Student: The target is glycine cleavage system H protein: MSQTRFAESHEWVRLDGDVATVGISDHAQNALGDVVFVDLPEAGRAVEAGEAVAVVESVKAASDIYAPIAGTIAAVNSALVDNPALVNSAPMGEGWFFTITPRDASEIDKLMDADAYARHAEEGH

The starting nanobody, numbered sequentially, is: QLQLVESGGGLVQAGGSMRLSCAASRNIGSYIMGWHRQAPGKQRELVAKIYRGNPNYADSVKGRFTISRDNTKNTVYLQMNSLKVEDTAVYYCAASEGIGSEVYWGQGTQVTVSS

Predicted structure:
């Protein structure tokens, strides 16, 4: 299993072969509260790193989800349409949002590892 | 704690241009920066935001407004062209560190577009 990397905006990404799976961190889902709706991107969409590509909405707030790396949206997690609570119950697993076929897979190495992300999350409360 | 101070608002005739500035109290490179506005009797709405060089705009301002940032000055700008009376509002600078994070707000700057 590839190591999980994290963006400053609290997305995680995990690369397995040429498939980069993207979700939101346990810290982010806890801060959001109960997720009630997601808006997922279309497969085939080209995206840039830092581009807003999905929306997560909780009882407290709505937030954009940004692409952590550049590439093409390959798949989306359609289970979240009927069961958005998967984002809360399994944020680092079954609660994933979409996959990206990376334009340059080495870009994932610029993101934070788990230790750096833990420090980043503590600074944001 | 991040502090945001807006400037550049005022009175302008319809069709005119105006540039707003938002000065931040520290480095803003990791923040999602944005402008929101609130017209009398209406809810605050997103106008534009920028993250890692990627701007997004509300449909009502697309093609007329441009958001930009100068990280060396910790400043975000909103260039407003082809202004309409409907653009009259208090404009607020906003900053966020991402999903679930608290939003920091400025105190606002008034923009009034006269016909």
């Amino acid at each position: 299993m590839s190591q999980t990397r994290f963006a400053e905006s609290h997305e995680w990404v995990r690369l397995d072969g040429d498939v980069a799976t993207v979700g939101i961190s346990d810290h982010a889902q806890n801060a959001l509260g109960d997720v009630v709706f997601v808006d997922l991107p279309e497969a085939g969409r080209a995206v840039e790193a830092g581009e807003a590509v999905a929306v997560v909405e909780s009882v407290k707030a709505a937030s954009d989800i940004y692409a952590p790396i550049a590439g093409t949206i390959a798949a989306v997690n359609s289970a979240l349409v009927d069961n958005p609570a998967l984002v809360n119950s399994a944020p680092m697993g079954e609660g994933w949002f979409f996959t990206i076929t990376p334009r340059d897979a080495s870009e994932i190495d610029k993101l934070m590892d788990a230790d750096a992300y833990a420090r980043h999350a503590e600074e944001g409360h | 704690q991040l502090q945001l101070v807006e400037s550049g608002g005022g009175l302008v005739q319809a069709g005119g241009s105006m540039r707003l500035s938002c000065a931040a109290s520290r480095n803003i490179g990791s923040y999602i920066m944005g402008w929101h506005r609130q017209a009398p009797g209406k809810q605050r709405e997103l106008v534009a935001k920028i993250y890692r060089g990627n701007p997004n705009y509300a449909d009502s301002v697309k093609g007329r407004f441009t958001i930009s940032r100068d990280n060396t000055k910790n400043t975000v700008y909103l260039q407003m062209n082809s202004l309409k009376v409907e653009d009259t509002a208090v404009y607020y600078c906003a900053a966020s560190e991402g999903i679930g994070s608290e939003v920091y707000w400025g105190q606002g700057t008034q923009v009034t577009v006269s016909s």

Tutor: All structures and outcomes here are predicted rather than measured, so real binding may differ.

Student: Would the mutant with G to Y at position 98, in CDR3, outcompete the starting nanobody?

Tutor: No, it is predicted to lose badly. Glycine just grazes target S9 and H10, and with tyrosine the binder cannot be placed confidently. The loop may need glycine's small size or flexibility.

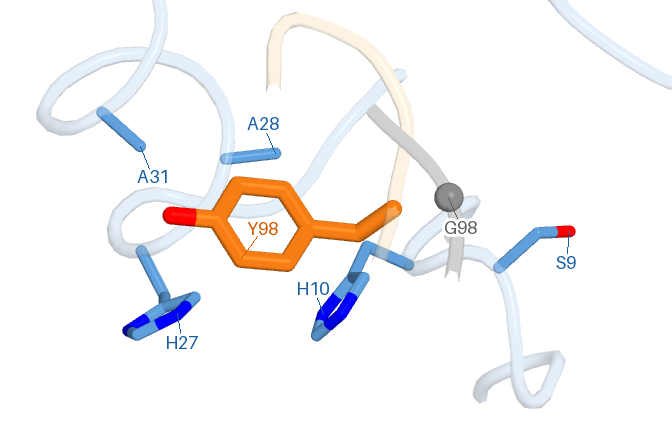
G to Y at position 98, old side chain gray and new orange, with target S9, H10 and A28 in blue. These views use one predicted model apiece and draw its polar contacts as dashes; the description keeps to bonds found in a majority of the models.

Student: True or false: with N to V at position 54, in CDR2, binding stays about equal?

Tutor: False; predicted binding is far better, and this becomes the parent sequence. Valine gives up asparagine's hydrogen bond to the target's A49 backbone but still rests against G50 and E51. Binder R52 gains a hydrogen bond to the target's P68 backbone, so the branched, nonpolar valine may seat the loop better.

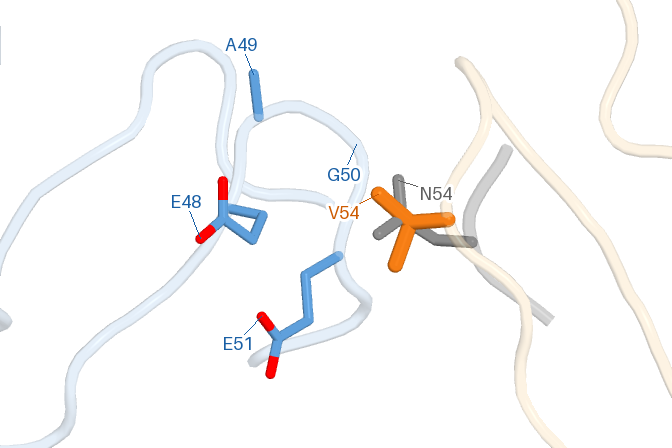
N to V at position 54, with target A49, G50 and E51.

Student: Does G to E at position 98 improve binding?

Tutor: No, modelled binding is far worse. Glycine's light contact with target S9 and H10 gives way to an uncertain binding arrangement. With both an acid and an aromatic ring faring badly, there may be little room for a side chain.

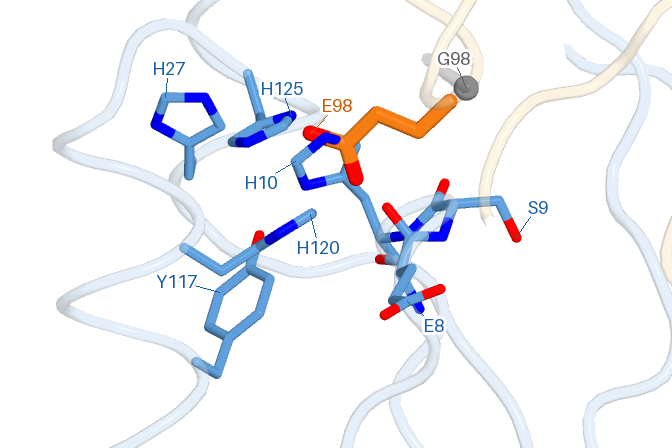
G to E at position 98, laid onto the parent's pose, with target S9 and H10.

Student: Could Y to F at position 51, in CDR2, give a tighter hold?

Tutor: No, a much looser hold is expected. The ring still lies against target S9, G50 and Y66, but both hydrogen bonds to S9, one to its backbone, disappear. Tyrosine's hydroxyl appears to be an anchor.

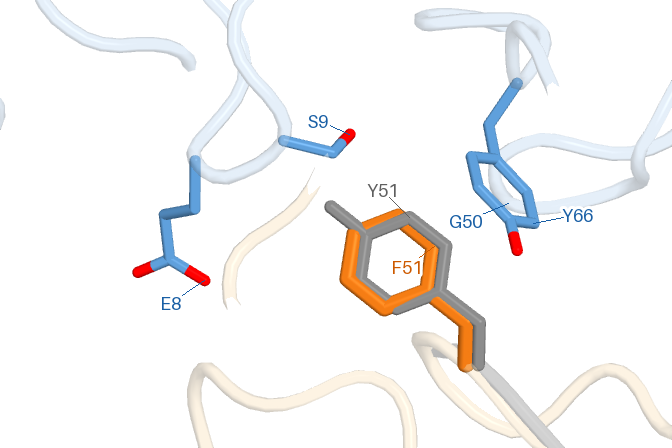
Y to F at position 51, with target S9, G50 and Y66.

Student: Would the mutant with I to Q at position 99, in CDR3, outcompete the parent sequence?

Tutor: No, it is predicted to lose heavily. Isoleucine nestles among target H10, E11, I24, A28, L32, S63 and I65, with a backbone-to-backbone hydrogen bond to S9. Glutamine bonds to target E11 and the D64 backbone, but loses S9, H10 and A28. Its polar amide probably suits this largely greasy pocket poorly.

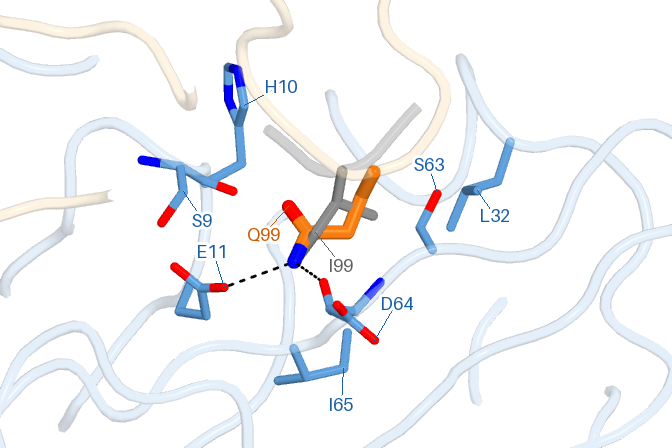
I to Q at position 99, with target S9, E11, L32 and D64.

Student: True or false: R to Y at position 52, in CDR2, leaves binding about equal?

Tutor: False; computed binding is far worse. Arginine lies along target A49 and G50 and hydrogen-bonds to the P68 backbone, whereas tyrosine keeps only G50. A rigid ring probably cannot copy arginine's flexible reach.

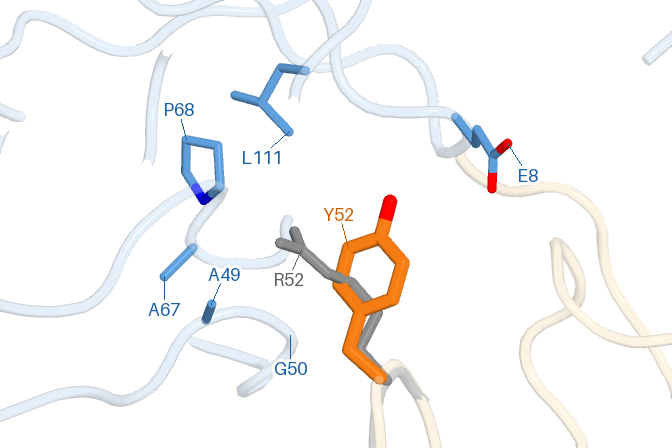
R to Y at position 52, with target A49, G50 and P68.

Student: Does E to N at position 97, in CDR3, improve binding?

Tutor: No, predicted binding stays about the same, so the parent sequence stands. Glutamate skims target E8, S9, H10 and G124. Asparagine makes a backbone hydrogen bond to target H10, apparently for no net benefit.

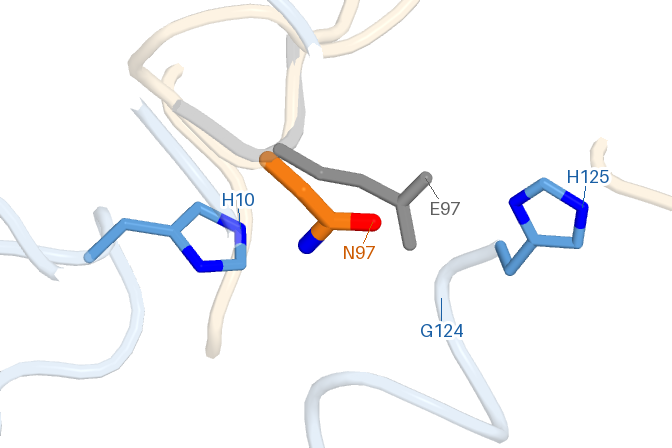
E to N at position 97, with target H10, G124 and H125.

Student: Could N to E at position 56, in CDR2, tighten the hold?

Tutor: Yes, a tighter hold is predicted, and the edit joins the parent sequence. Asparagine has no consistent contact, and glutamate only brushes target A52, so the contacts do not explain the gain.

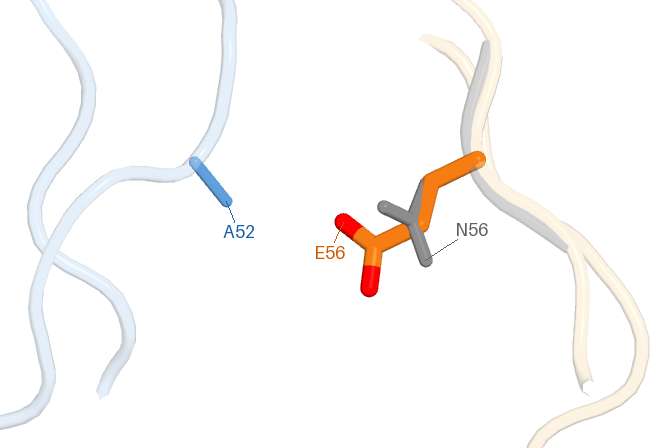
N to E at position 56, with target A52.

Student: Would the mutant with E to G at position 97 outcompete the parent sequence?

Tutor: Yes, it is expected to, and it is carried forward. Both residues lightly touch target E8, S9 and H10, while glycine grazes H125 instead of H120 and G124. Binder G100 loses its backbone hydrogen bond to target S63. The contacts show no clear advantage; perhaps shedding the side chain lets the loop settle more easily.

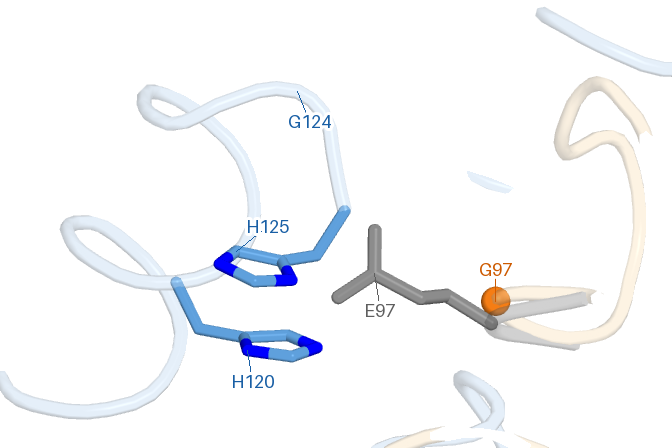
E to G at position 97, with target H120, G124 and H125.

Student: True or false: G to L at position 97 leaves binding about equal?

Tutor: False; modelled binding is worse. Glycine's glancing contacts give way to a backbone hydrogen bond to target H10. Binder S30 trades packing for a hydrogen bond with target E8, and binder I99 loses target I65. The added bulk may shift the loop.

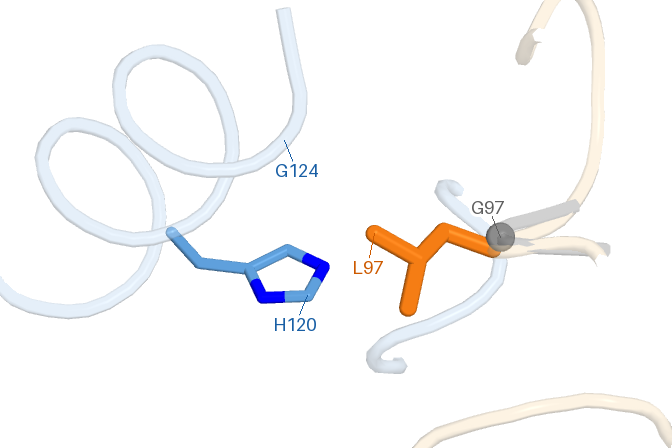
G to L at position 97, with target H120 and G124.

Student: Does I to D at position 99 make the nanobody bind better?

Tutor: No, it is predicted to bind far worse, with no reliable placement on the target. Isoleucine fills the pocket around target I24, L32 and I65, where burying a negative charge would probably be costly.

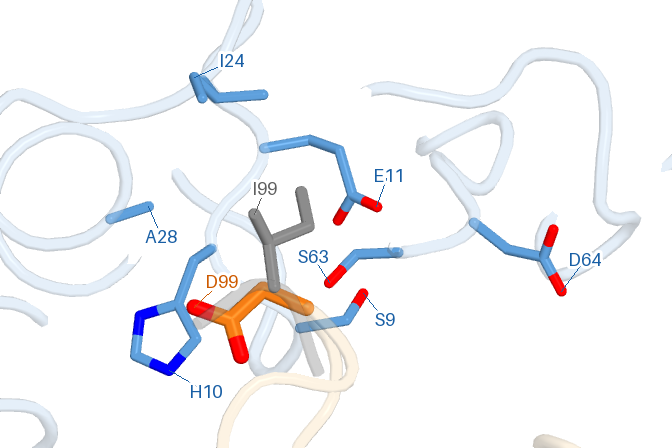
I to D at position 99, laid onto the parent's pose, with target E11, I24 and A28.

Student: Could G to I at position 100, in CDR3, strengthen the hold?

Tutor: No, the computed hold is much looser. Glycine skims target A31, L32 and S63. Isoleucine presses against A31, but neighbouring binder I99 loses its backbone bond to target S9 and its packing with H10 and E11. Bulk here seems to lever that neighbour out of place.

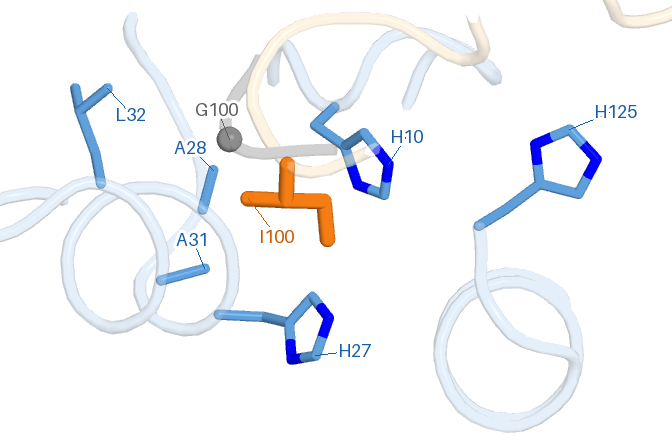
G to I at position 100, with target H10, A31 and L32.

Student: Would the mutant with R to I at position 52 beat the parent sequence?

Tutor: No, it is expected to lose. Isoleucine scarcely reaches target A49 and G50, where arginine packs, and the bond to the P68 backbone is gone. As with tyrosine, arginine's long hydrogen-bonding side chain seems to be missed.

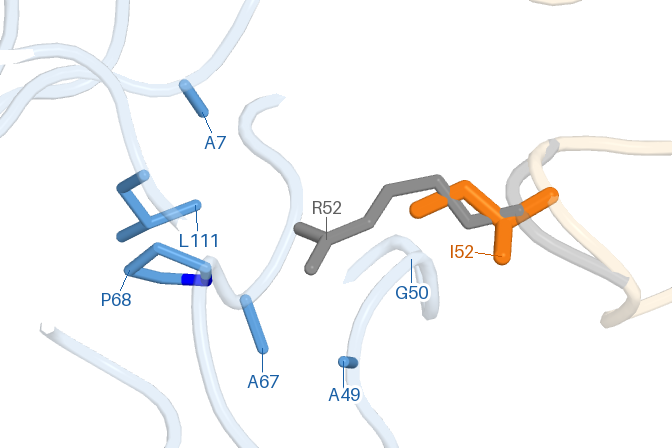
R to I at position 52, with target A49, G50 and P68.

Student: True or false: in the current parent sequence, Y to F at position 51 leaves binding about equal?

Tutor: False; predicted binding is worse. The ring's packing survives, but both bonds to target S9 vanish again. Binder Y31 now meets target H125, and binder G100 regains its bond to target S63, apparently without making up for the hydroxyl.

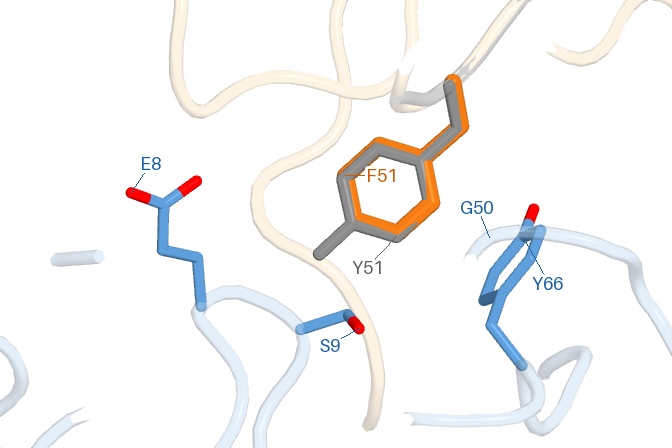
Y to F at position 51, with target E8, S9, G50 and Y66.

Student: Does I to N at position 99 improve binding?

Tutor: No, modelled binding falls sharply, and isoleucine's snug fit gives way to an uncertain placement. Asparagine is neutral, so polarity even without charge seems to suit the pocket poorly.

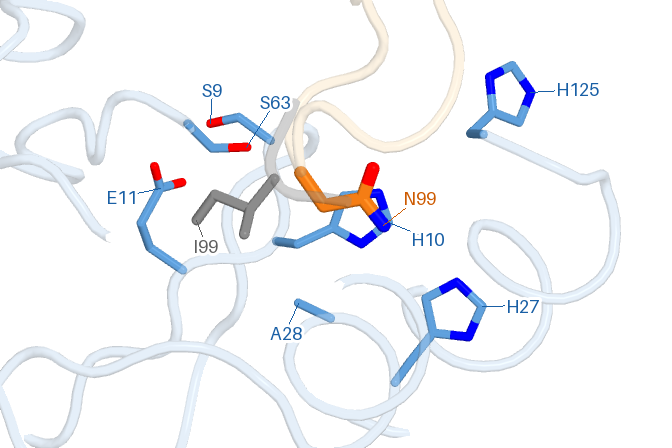
I to N at position 99, laid onto the parent's pose, with target S9, E11 and A28.

Student: Could I to V at position 32, in CDR1, give a tighter hold?

Tutor: No, the predicted hold stays similar, and isoleucine is retained. Both residues rest on target Y66, suggesting that either branched side chain covers the ring adequately. Binder G100 regains its bond to target S63, with no evident benefit.

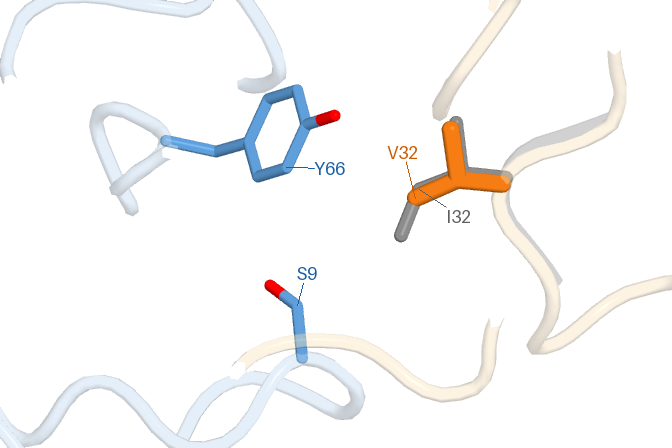
I to V at position 32, with target S9 and Y66.

Student: Would the mutant with G to K at position 97 outcompete the parent sequence?

Tutor: No, it is predicted to lose. Lysine leans on target H125, which glycine only grazes, and binder G100 bonds to target S63. However, binder S30 and I99 lose their packing against target E8 and I65, respectively. Leucine causes the same losses, suggesting that bulk here disturbs the surrounding fit.

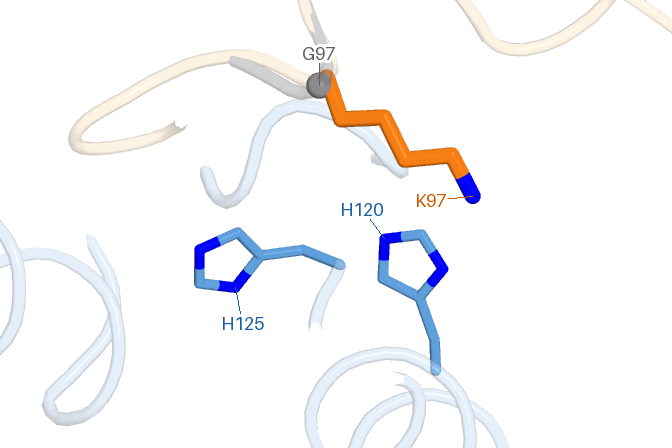
G to K at position 97, with target H120 and H125.

Student: True or false: I to M at position 99 leaves binding about equal?

Tutor: False; computed binding is worse. Methionine keeps most pocket contacts but loses target I65 and the backbone bond to S9. Being nonpolar may explain why it suffers less than the polar replacements, while isoleucine's branched shape seems to fit better.

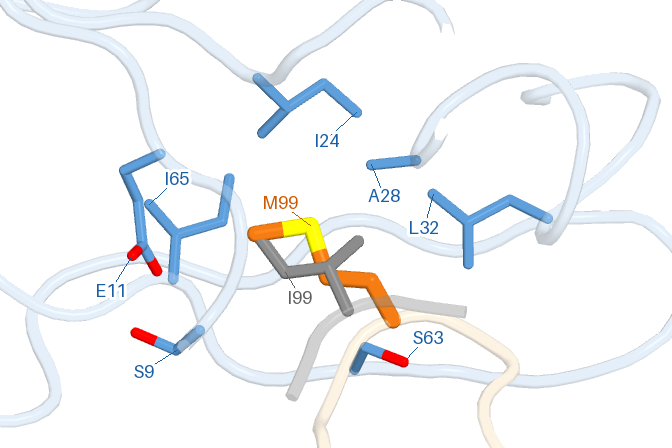
I to M at position 99, with target S9, I24, L32 and I65.

Student: Which design ranks highest overall?

Tutor: The one with N to V at position 54, N to E at position 56 and E to G at position 97. It is predicted to bind far better than the start, with a confidently modelled interface: QLQLVESGGGLVQAGGSMRLSCAASRNIGSYIMGWHRQAPGKQRELVAKIYRGVPEYADSVKGRFTISRDNTKNTVYLQMNSLKVEDTAVYYCAASGGIGSEVYWGQGTQVTVSS

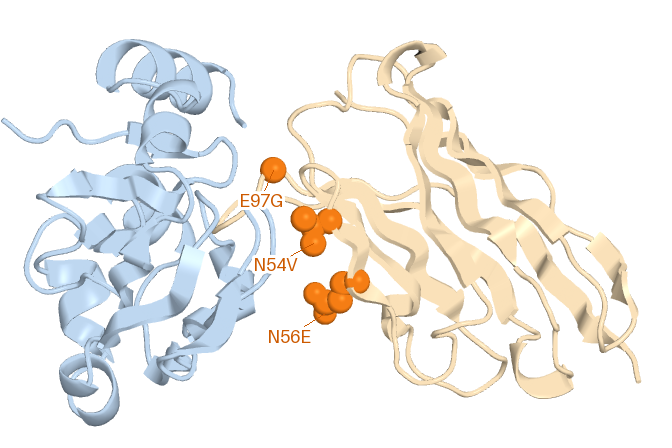
The final complex, target pale blue and binder pale orange, with side chains that differ from the start as orange spheres.

Student: What does this target want from a binder?

Tutor: The predictions favor a branched, nonpolar isoleucine at binder position 99, filling the pocket around target I24, A28, L32 and I65 while its backbone bonds to S9. They favor glycines around it, at 97, 98 and 100.

In CDR2, they favor Y51 with its hydroxyl on target S9, R52 reaching the target's P68 backbone, valine at 54 against target G50 and E51, and, for unclear reasons, glutamate at 56. Binder K49 forms a salt bridge with target D64 and a hydrogen bond to Y66, though no mutant tests it. Either isoleucine or valine serves at binder position 32.

They disfavor polar residues at 99, bulk beside it, and losing the hydrogen bonds from 51 and 52, even when new contacts appear elsewhere.